# Reshaping an antibody's interface with a DUF2007 protein

The starting design is an antibody Fv that sits across the strands and helices of a DUF2007 domain-containing protein from Weeksellaceae. Heavy-chain CDR-H2 rests on the strands, CDR-H3 runs along one strand and reaches a helix, and the light chain meets the same helical region. All structures and binding effects described here are computed, with none measured.

Target sequence: MKNPVPVFESESEKEIITVKALLEDAGIAVTDSGADHPKEDNGLASLFVDLPDEARAFKIIDAWLQENESE

Starting design: VH: QVQLVQSGAEVKKPGSSVKVSCKASGGTFSSYYIGWVRQAPGQGLEWVGSVYVKYGIANYARKFQGRVTITADKSSNIAYMELTSLRFEDTAVYYCARSLPGGRSKIVGKDERILGVWGQGTTVTVSS VL: QSALTQPPSASGSPGQSVTISCTGTYNDDDSLEGVSWYQQHAGKVPKLMIFEVNKRPSGVPDRFSGSKSGNTASLTVSGLQAEDEADYYCSSYDFDEHELVFGGGTKLTVL

Computed backbone of the complex, before any changes:
Amino acid sequence: MKNPVPVFESESEKEIITVKALLEDAGIAVTDSGADHPKEDNGLASLFVDLPDEARAFKIIDAWLQENESE
Amino acid sequence: QVQLVQSGAEVKKPGSSVKVSCKASGGTFSSYYIGWVRQAPGQGLEWVGSVYVKYGIANYARKFQGRVTITADKSSNIAYMELTSLRFEDTAVYYCARSLPGGRSKIVGKDERILGVWGQGTTVTVSS
Amino acid sequence: QSALTQPPSASGSPGQSVTISCTGTYNDDDSLEGVSWYQQHAGKVPKLMIFEVNKRPSGVPDRFSGSKSGNTASLTVSGLQAEDEADYYCSSYDFDEHELVFGGGTKLTVL
């Protein structure tokens, strides 16, 4: 990963696992902060993608959030 | 309320460097982007770059790539912009701005686009 | 290299409405989804007026509104007042170049 950028943060481990899988299923390489970094500020964990994948990652995450926010 | 206070005006010679600081008072930087925007006399706004303070990850406008370094110290709530190899065209007011929390707090990176709280600006004059 | 085009000036009389346009270079429906508008009075710092096309930060009067159609975003200032005289900038993120882009600015004059 040449230019990692954060795209998603959550205090829910289940959400981190789910969103990471969605991005990886789309062929996007993902790194999470739990692998190499302790939890930061307010207990949030972060997912990182390579800079060229940022726009695609946002679209996938947006679609997933809309499905999960219907409640 | 958060306020951003920037370092004072600078007069520099061509070829030198400047480092502008931006400190939050009444708030924190650690989960925000701090962006840098400049405005040359009589001109519009121009984005220089930003940093996500939590991880120190910076993004720069291509125009400044190789001459600018944007950093942050989350423990002190201070962000910095250093511009090197100064030219007369770099004469401008340099603003820092903290991103606004987006409508979707979980999507990071979109907040970089929304500059909600602005510092007072730092005038940098490049003169021989 | 600005991808956002604004008219250099706009004007209106007190009480009228004025619309300022911001046109992107790419003509697709996804452009300008994250457009923001900033107000800058002479000698003052910029202030965020609108974000995400049509959202107002707390403290911004509802006579400031935003919209978009295709690759053109619009800021509408209704009930014009003298203090609305300022420069107005749109901004949007360029996903291909990974930079925040500002329009060239529009000077709004209240007659």
């Amino acid at each position: 990963m040449k230019n990692p950028v954060p795209v998603f943060e959550s205090e829910s481990e289940k959400e981190i696992i789910t969103v990471k899988a969605l991005l990886e299923d789309a062929g996007i390489a993902v790194t999470d902060s739990g692998a190499d970094h302790p939890k930061e500020d307010n207990g949030l964990a972060s997912l990182f993608v390579d800079l060229p994948d940022e726009a695609r990652a946002f679209k996938i995450i947006d679609a997933w959030l809309q499905e999960n926010e219907s409640e | 309320q958060v306020q951003l206070v920037q370092s004072g005006a600078e007069v520099k010679k061509p070829g030198s460097s400047v480092k502008v600081s931006c400190k939050a008072s009444g708030g924190t930087f650690s989960s925000y982007y701090i962006g840098w925007v400049r405005q040359a006399p009589g001109q519009g706004l121009e984005w220089v770059g930003s940093v996500y303070v939590k991880y120190g990850i910076a993004n720069y406008a291509r125009k400044f790539q190789g001459r600018v370094t944007i950093t942050a110290d989350k423990s002190s709530n201070i962000a910095y912009m250093e511009l090197t190899s100064l030219r007369f065209e770099d004469t401008a007011v340099y603003y820092c701005a903290r991103s606004l929390p987006g409508g979707r707090s979980k999507i990071v990176g979109k907040d970089e686009r929304i500059l909600g709280v602005w510092g007072q600006g730092t005038t940098v004059t490049v003169s021989s | 290299q600005s991808a956002l085009t604004q008219p250099p000036s706009a004007s209106g009389s007190p009480g009228q409405s004025v619309t300022i346009s911001c046109t992107g270079t790419y003509n697709d429906d996804d452009s300008l989804e994250g457009v923001s508008w900033y107000q800058q009075h002479a000698g003052k710092v910029p202030k965020l007026m609108i974000f995400e096309v049509n959202k107002r930060p707390s403290g911004v009067p509802d006579r400031f509104s935003g919209s978009k159609s295709g690759n053109t975003a619009s800021l509408t200032v209704s009930g014009l007042q003298a203090e609305d005289e300022a420069d107005y900038y749109c901004s949007s993120y360029d996903f291909d170049e990974h930079e925040l882009v500002f329009g060239g600015g529009t000077k709004l004059t209240v007659l």

Residues are numbered sequentially along each chain, without an antibody numbering scheme. Each trial is compared with the parent, the best design up to that point.

## The heavy-chain loops

What does heavy-chain K54R do? Predicted affinity rises, and this design becomes the parent. The lysine forms a salt bridge with the target's E9, packs on E40 and hydrogen-bonds to the L44 backbone. Arginine bridges both E9 and D41 and packs on L44. Its broad charged group probably suits this acidic patch, even though heavy-chain K74 loses its salt bridge to the target's E40.

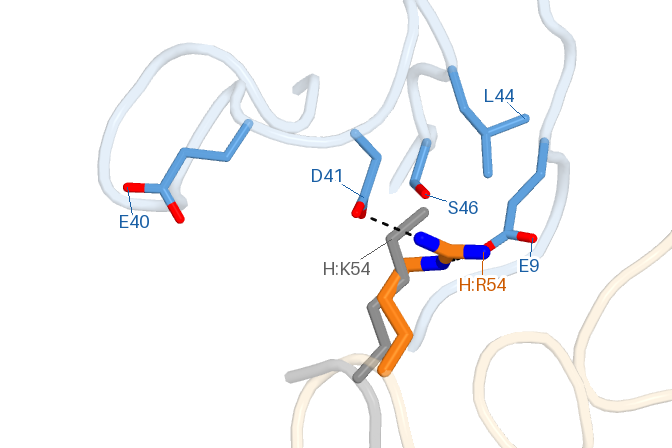
Heavy-chain K54R (old side chain gray, new orange) with target E9, E40, D41, L44 and S46 (blue). These views use one predicted model apiece and draw its polar contacts as dashes; the description keeps to bonds found in a majority of the models.

Does heavy-chain S105G matter? Predicted affinity is about the same, so the parent stays. Serine and glycine in this CDR-H3 position both only graze the target's E9.

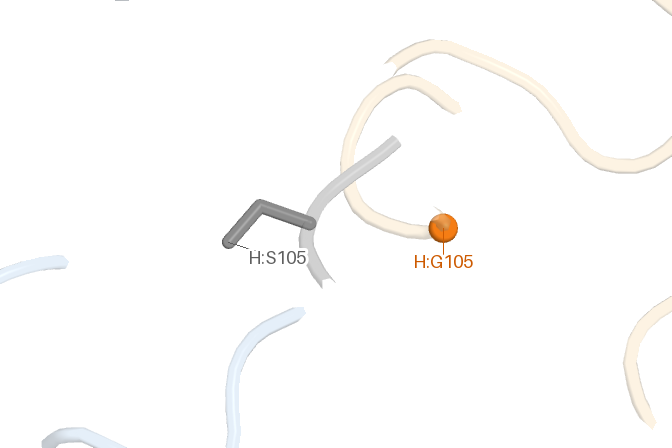
Heavy-chain S105G, with the old binder overlaid on the new pose and no target residue near enough to draw.

What about heavy-chain S31A, in CDR-H1? It is predicted to be roughly neutral and is not kept. Serine only brushes the target's L44 and alanine makes no lasting contact, so little seems to be at stake.

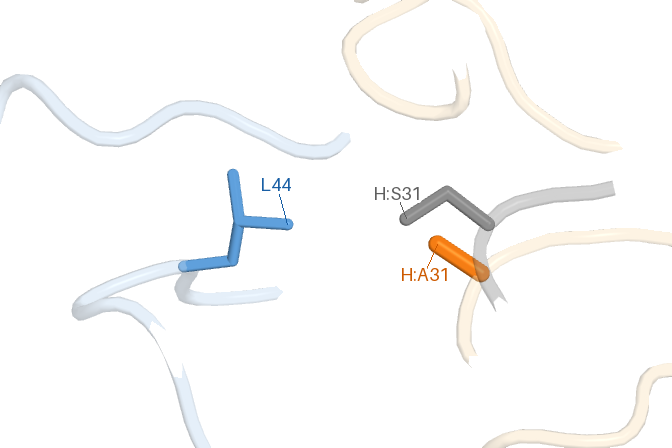
Heavy-chain S31A beside target L44.

How does heavy-chain Y55Q fare? It is expected to be a weaker binder. In CDR-H2, the tyrosine lies against the target's H37, S46 and F48 and hydrogen-bonds to S46. The glutamine design cannot be placed reliably, so its contacts are unknown, but a flexible amide may be a poor substitute for a flat ring.

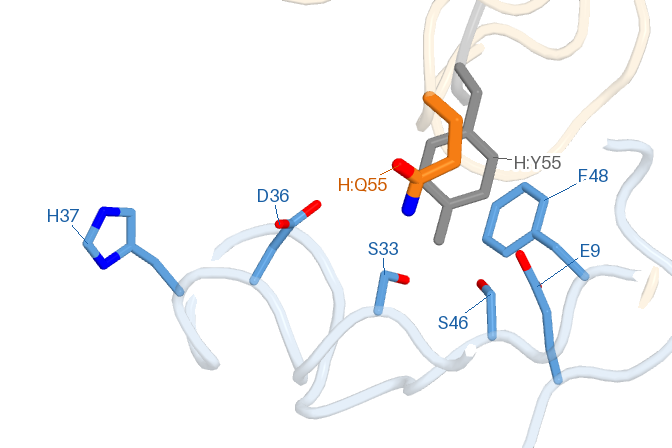
Heavy-chain Y55Q with target E9, S33, D36, H37, S46 and F48.

What follows from heavy-chain Y33E? The result is a large predicted loss. This CDR-H1 tyrosine makes only glancing contact with the target's P6, and the mutant has no dependable pose. Contacts do not explain the drop, though the ring might support neighboring loops, or an added acid might be unwelcome near an acidic target.

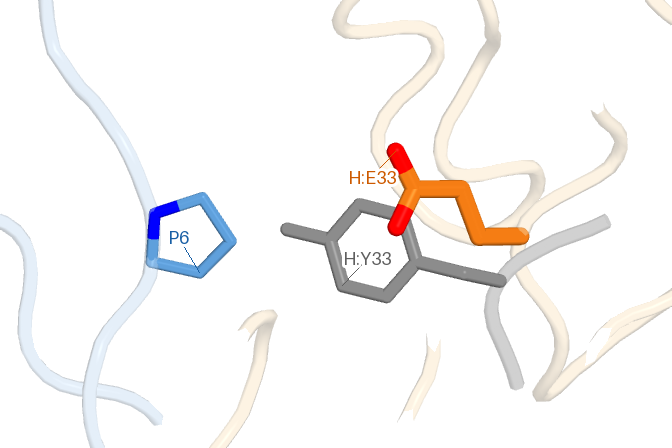
Heavy-chain Y33E near target P6.

## CDR-H3 between strand and helix

What happens with heavy-chain K106E? It is predicted to destabilize the complex. Both residues make a backbone-to-backbone hydrogen bond with the target's E9, while packing moves from E9 to F8. Charge is the likelier cause, since glutamate puts an acid near the target's E9 and E15, the latter being the lysine's salt-bridge partner in the starting model.

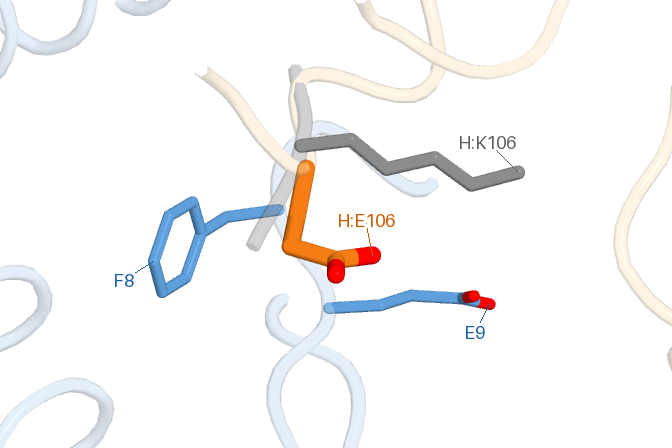
Heavy-chain K106E beside target F8 and E9.

What is the effect of heavy-chain I107A? It brings a predicted gain and is carried forward. Isoleucine packs on the target's helical F58, I61, D62 and L65, whereas alanine keeps only F58. Heavy-chain V108 loses its backbone hydrogen bond to the target's V7, but heavy-chain G109 gains one to P6. Heavy-chain Y55 and light-chain Y93 also add packing, on the target's S33 and E54 respectively. The smaller side chain may let the whole interface settle more comfortably.

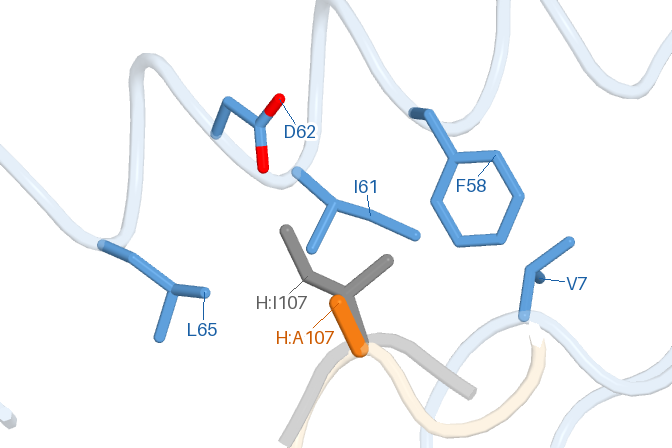
Heavy-chain I107A with target V7, F58, I61, D62 and L65.

How does heavy-chain K110M compare? Predicted affinity falls sharply. Lysine packs on the target's F58 and forms a salt bridge with D62. Methionine preserves the packing but has no charge to offer, and the backbone bond from heavy-chain G109 to the target's P6 also disappears. The position appears to need more than a long nonpolar chain.

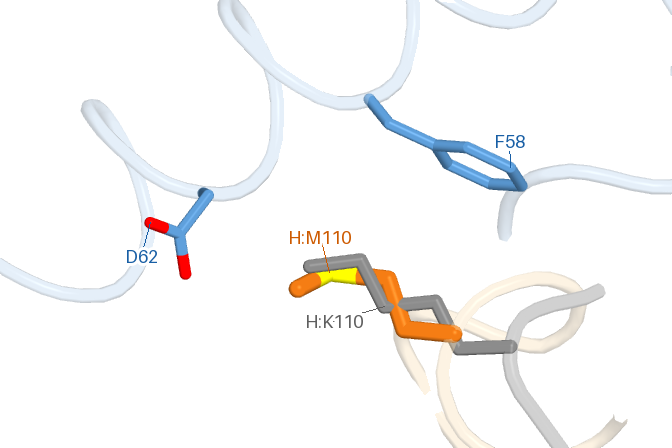
Heavy-chain K110M with target F58 and D62.

And heavy-chain A107M? This design is expected to bind more weakly than the parent. Methionine reaches beyond the target's F58 to I61, D62 and L65, much as isoleucine does. Meanwhile, heavy-chain Y55 loses the target's S33, and heavy-chain K106 loses L65. Extra bulk here seems to cost contacts elsewhere.

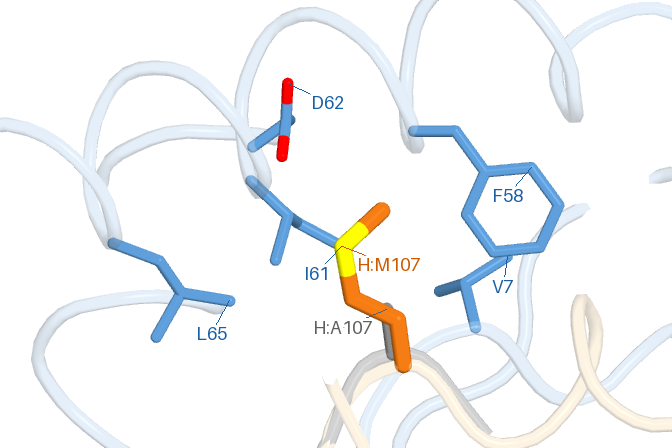
Heavy-chain A107M with target V7, F58, I61, D62 and L65.

What does heavy-chain G109I change? It is predicted to destabilize the complex substantially. Glycine's backbone hydrogen bond with the target's P6 gives way to isoleucine packing on F58. The pose shifts, and heavy-chain K106 loses both its packing on the target's F8 and its backbone bond to E9. A branched side chain probably keeps the loop from lying close to the strand.

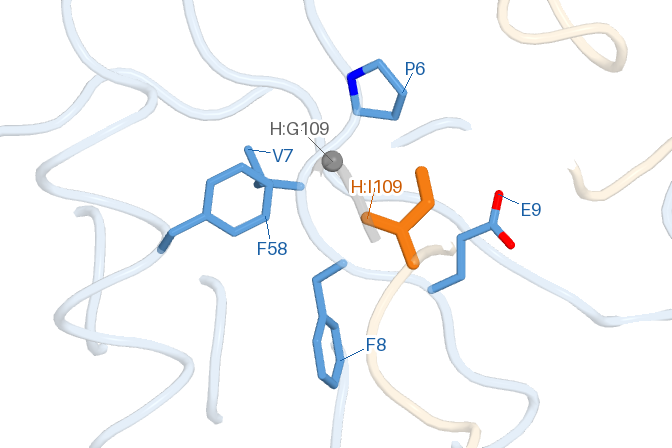
Heavy-chain G109I with target P6, V7, F8, E9 and F58, the old binder overlaid on the new pose.

## The helical face

What comes of heavy-chain E112K? The predicted gain is large, making this the new parent. The CDR-H3 glutamate sits close to the target's E54, like charge against like, and lysine forms a salt bridge there instead. Light-chain F95 also gains packing on the target's E54 and F58. Turning repulsion into attraction probably outweighs the loss of light-chain D30's salt bridge to the target's K59 and heavy-chain Y55's hydrogen bond to S33.

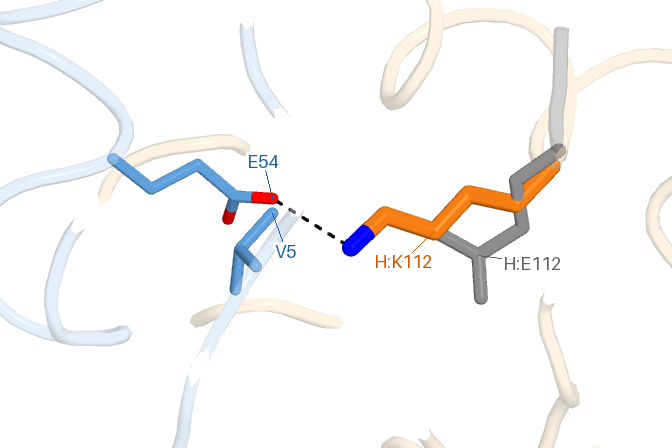
Heavy-chain E112K with target V5 and E54.

How does heavy-chain K110M behave in this parent? Again there is a large predicted loss. Lysine's packing on the target's F58 and salt bridge with D62 dwindle to a faint touch on D62, and the pose moves. The added lysine nearby apparently cannot stand in for this one.

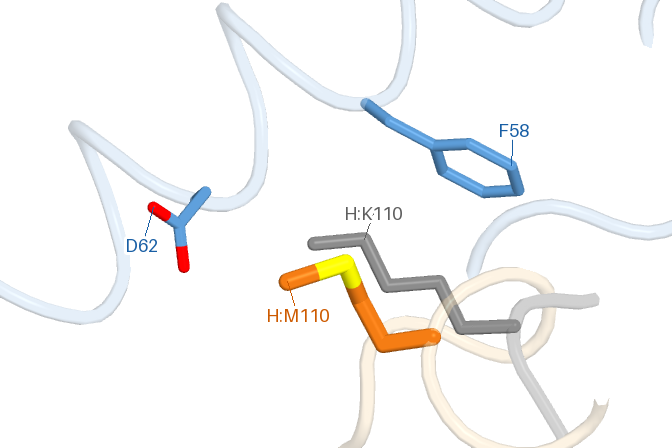
Heavy-chain K110M beside target F58 and D62.

What about heavy-chain K110I? It is expected to be a much weaker binder. In a shifted pose, isoleucine leaves the target's F58 and D62 for the strand from P6 to E9. Heavy-chain R113 picks up the target's D62, but heavy-chain K106 loses its hold on F8 and E9. Together with the methionine trials, this suggests that a charge at heavy-chain position 110 helps locate the loop.

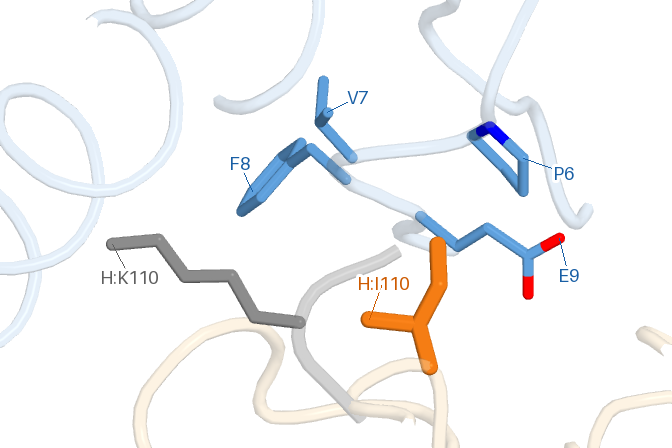
Heavy-chain K110I with target P6, V7, F8 and E9, the old binder overlaid on the new pose.

Does heavy-chain K112R make a difference? Predicted affinity falls, so lysine stays. Both residues form a salt bridge with the target's E54, and the contacts offer no clear explanation. Arginine's bulkier tip may simply fit less well.

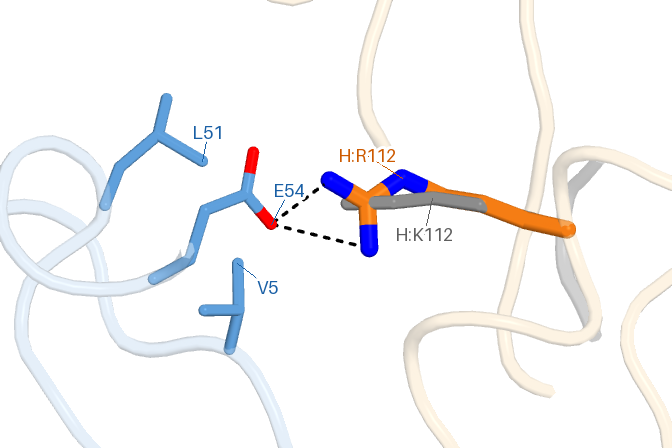
Heavy-chain K112R with target V5, L51 and E54.

Where does light-chain Y93D lead? It gives a steep predicted loss. The CDR-L3 tyrosine packs on and hydrogen-bonds to the target's E54, while aspartate makes no persistent contact. Heavy-chain A107 also loses the target's F58, and heavy-chain G109 its bond to P6. Aspartate is probably too short, and its charge may repel the target's E54.

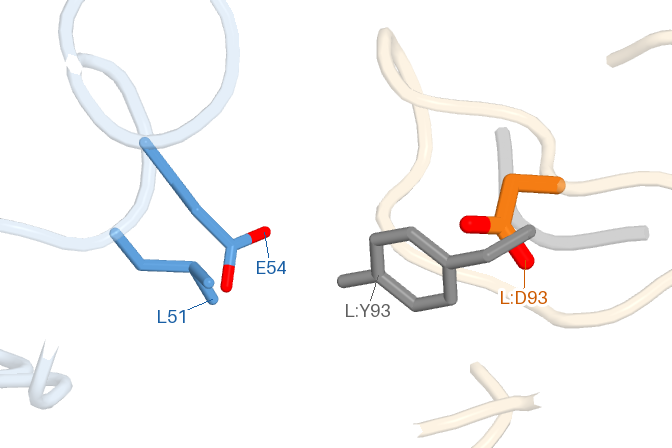
Light-chain Y93D with target L51 and E54.

## The loops along the strands

What does heavy-chain A107G do? Predicted affinity drops steeply. Alanine's methyl group rests on the target's F58, whereas glycine has no stable contact, and the backbone bond from heavy-chain G109 to the target's P6 is lost. Glycine may also loosen the loop. Given the isoleucine and methionine results, a methyl group seems the best size of those tried.

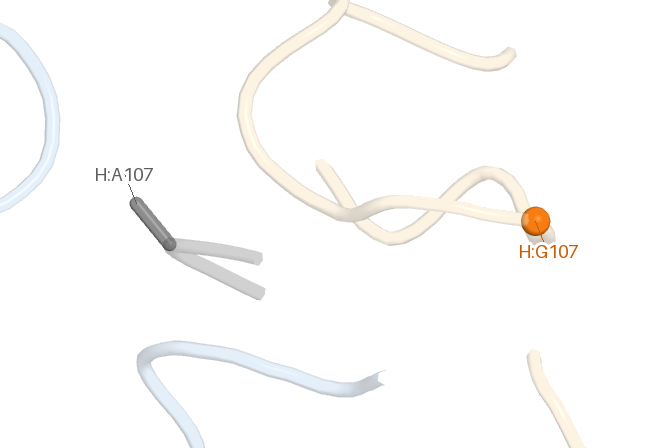
Heavy-chain A107G, with the old binder overlaid on the new pose and no target residue within drawing range.

How does heavy-chain K106Y turn out? It is predicted to destabilize the complex greatly. In this parent, lysine packs on the target's F8 and L65 and forms a salt bridge with E15. Tyrosine gives these up, keeping the backbone bond to E9 and adding another hydrogen bond to it. New hydrogen bonds from heavy-chain S105 to the target's S10 and E15 do not compensate. As with glutamate, the missing positive charge is a plausible cause.

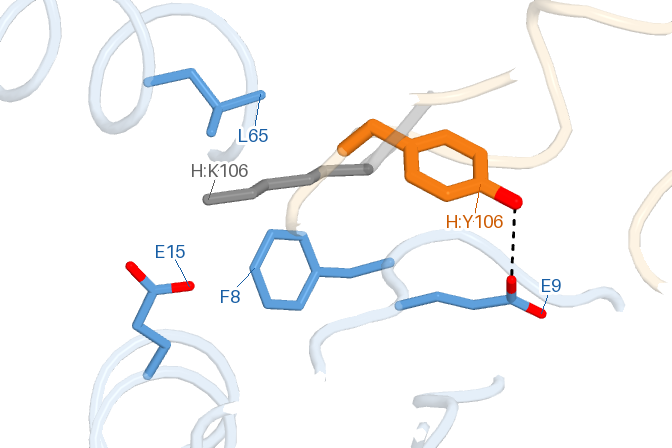
Heavy-chain K106Y with target F8, E9, E15 and L65.

What happens with heavy-chain Y55H? Predicted affinity is essentially unchanged, and tyrosine is retained. Histidine gives up packing on the target's S33 and H37, but still lies on S46 and F48 and hydrogen-bonds to S46. Set against the glutamine result, this suggests that a ring able to hydrogen-bond is what counts.

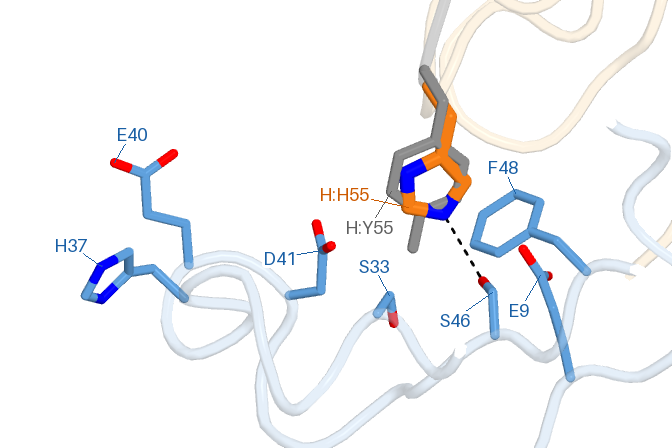
Heavy-chain Y55H with target E9, S33, H37, E40, D41, S46 and F48.

## The resulting interface

The best design overall carries heavy-chain K54R/I107A/E112K. It has a confidently modelled interface and is expected to be a much stronger binder than the starting design.

Final design: VH: QVQLVQSGAEVKKPGSSVKVSCKASGGTFSSYYIGWVRQAPGQGLEWVGSVYVRYGIANYARKFQGRVTITADKSSNIAYMELTSLRFEDTAVYYCARSLPGGRSKAVGKDKRILGVWGQGTTVTVSS VL: QSALTQPPSASGSPGQSVTISCTGTYNDDDSLEGVSWYQQHAGKVPKLMIFEVNKRPSGVPDRFSGSKSGNTASLTVSGLQAEDEADYYCSSYDFDEHELVFGGGTKLTVL

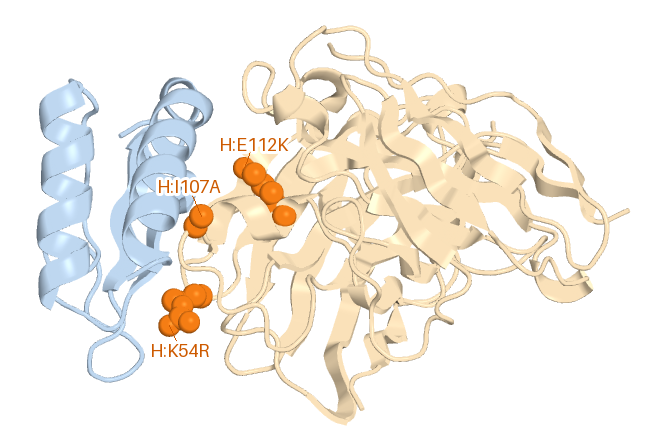
The final complex, with the target pale blue, the binder pale orange and side chains that differ from the start as orange spheres.

The predictions favor positive charges matched to the target's acids: heavy-chain R54 for E9 and D41, K106 for E15, K110 for D62 and K112 for E54. The choice of base matters, with arginine preferred at heavy-chain position 54 and lysine at 112.

They also favor a compact CDR-H3, with heavy-chain A107 against the target's F58 and heavy-chain G109 bonded to the backbone of P6. Rings that can hydrogen-bond suit heavy-chain position 55, over the target's S46 and F48, and light-chain position 93, beside the target's E54. Heavy-chain positions 31 and 105 tolerate the small changes tried.

The models argue against acids at heavy-chain positions 33, 106 and 112 or light-chain position 93. On the heavy chain, they also disfavor uncharged replacements at 106 and 110, bulk at 107 or 109, and glycine at 107.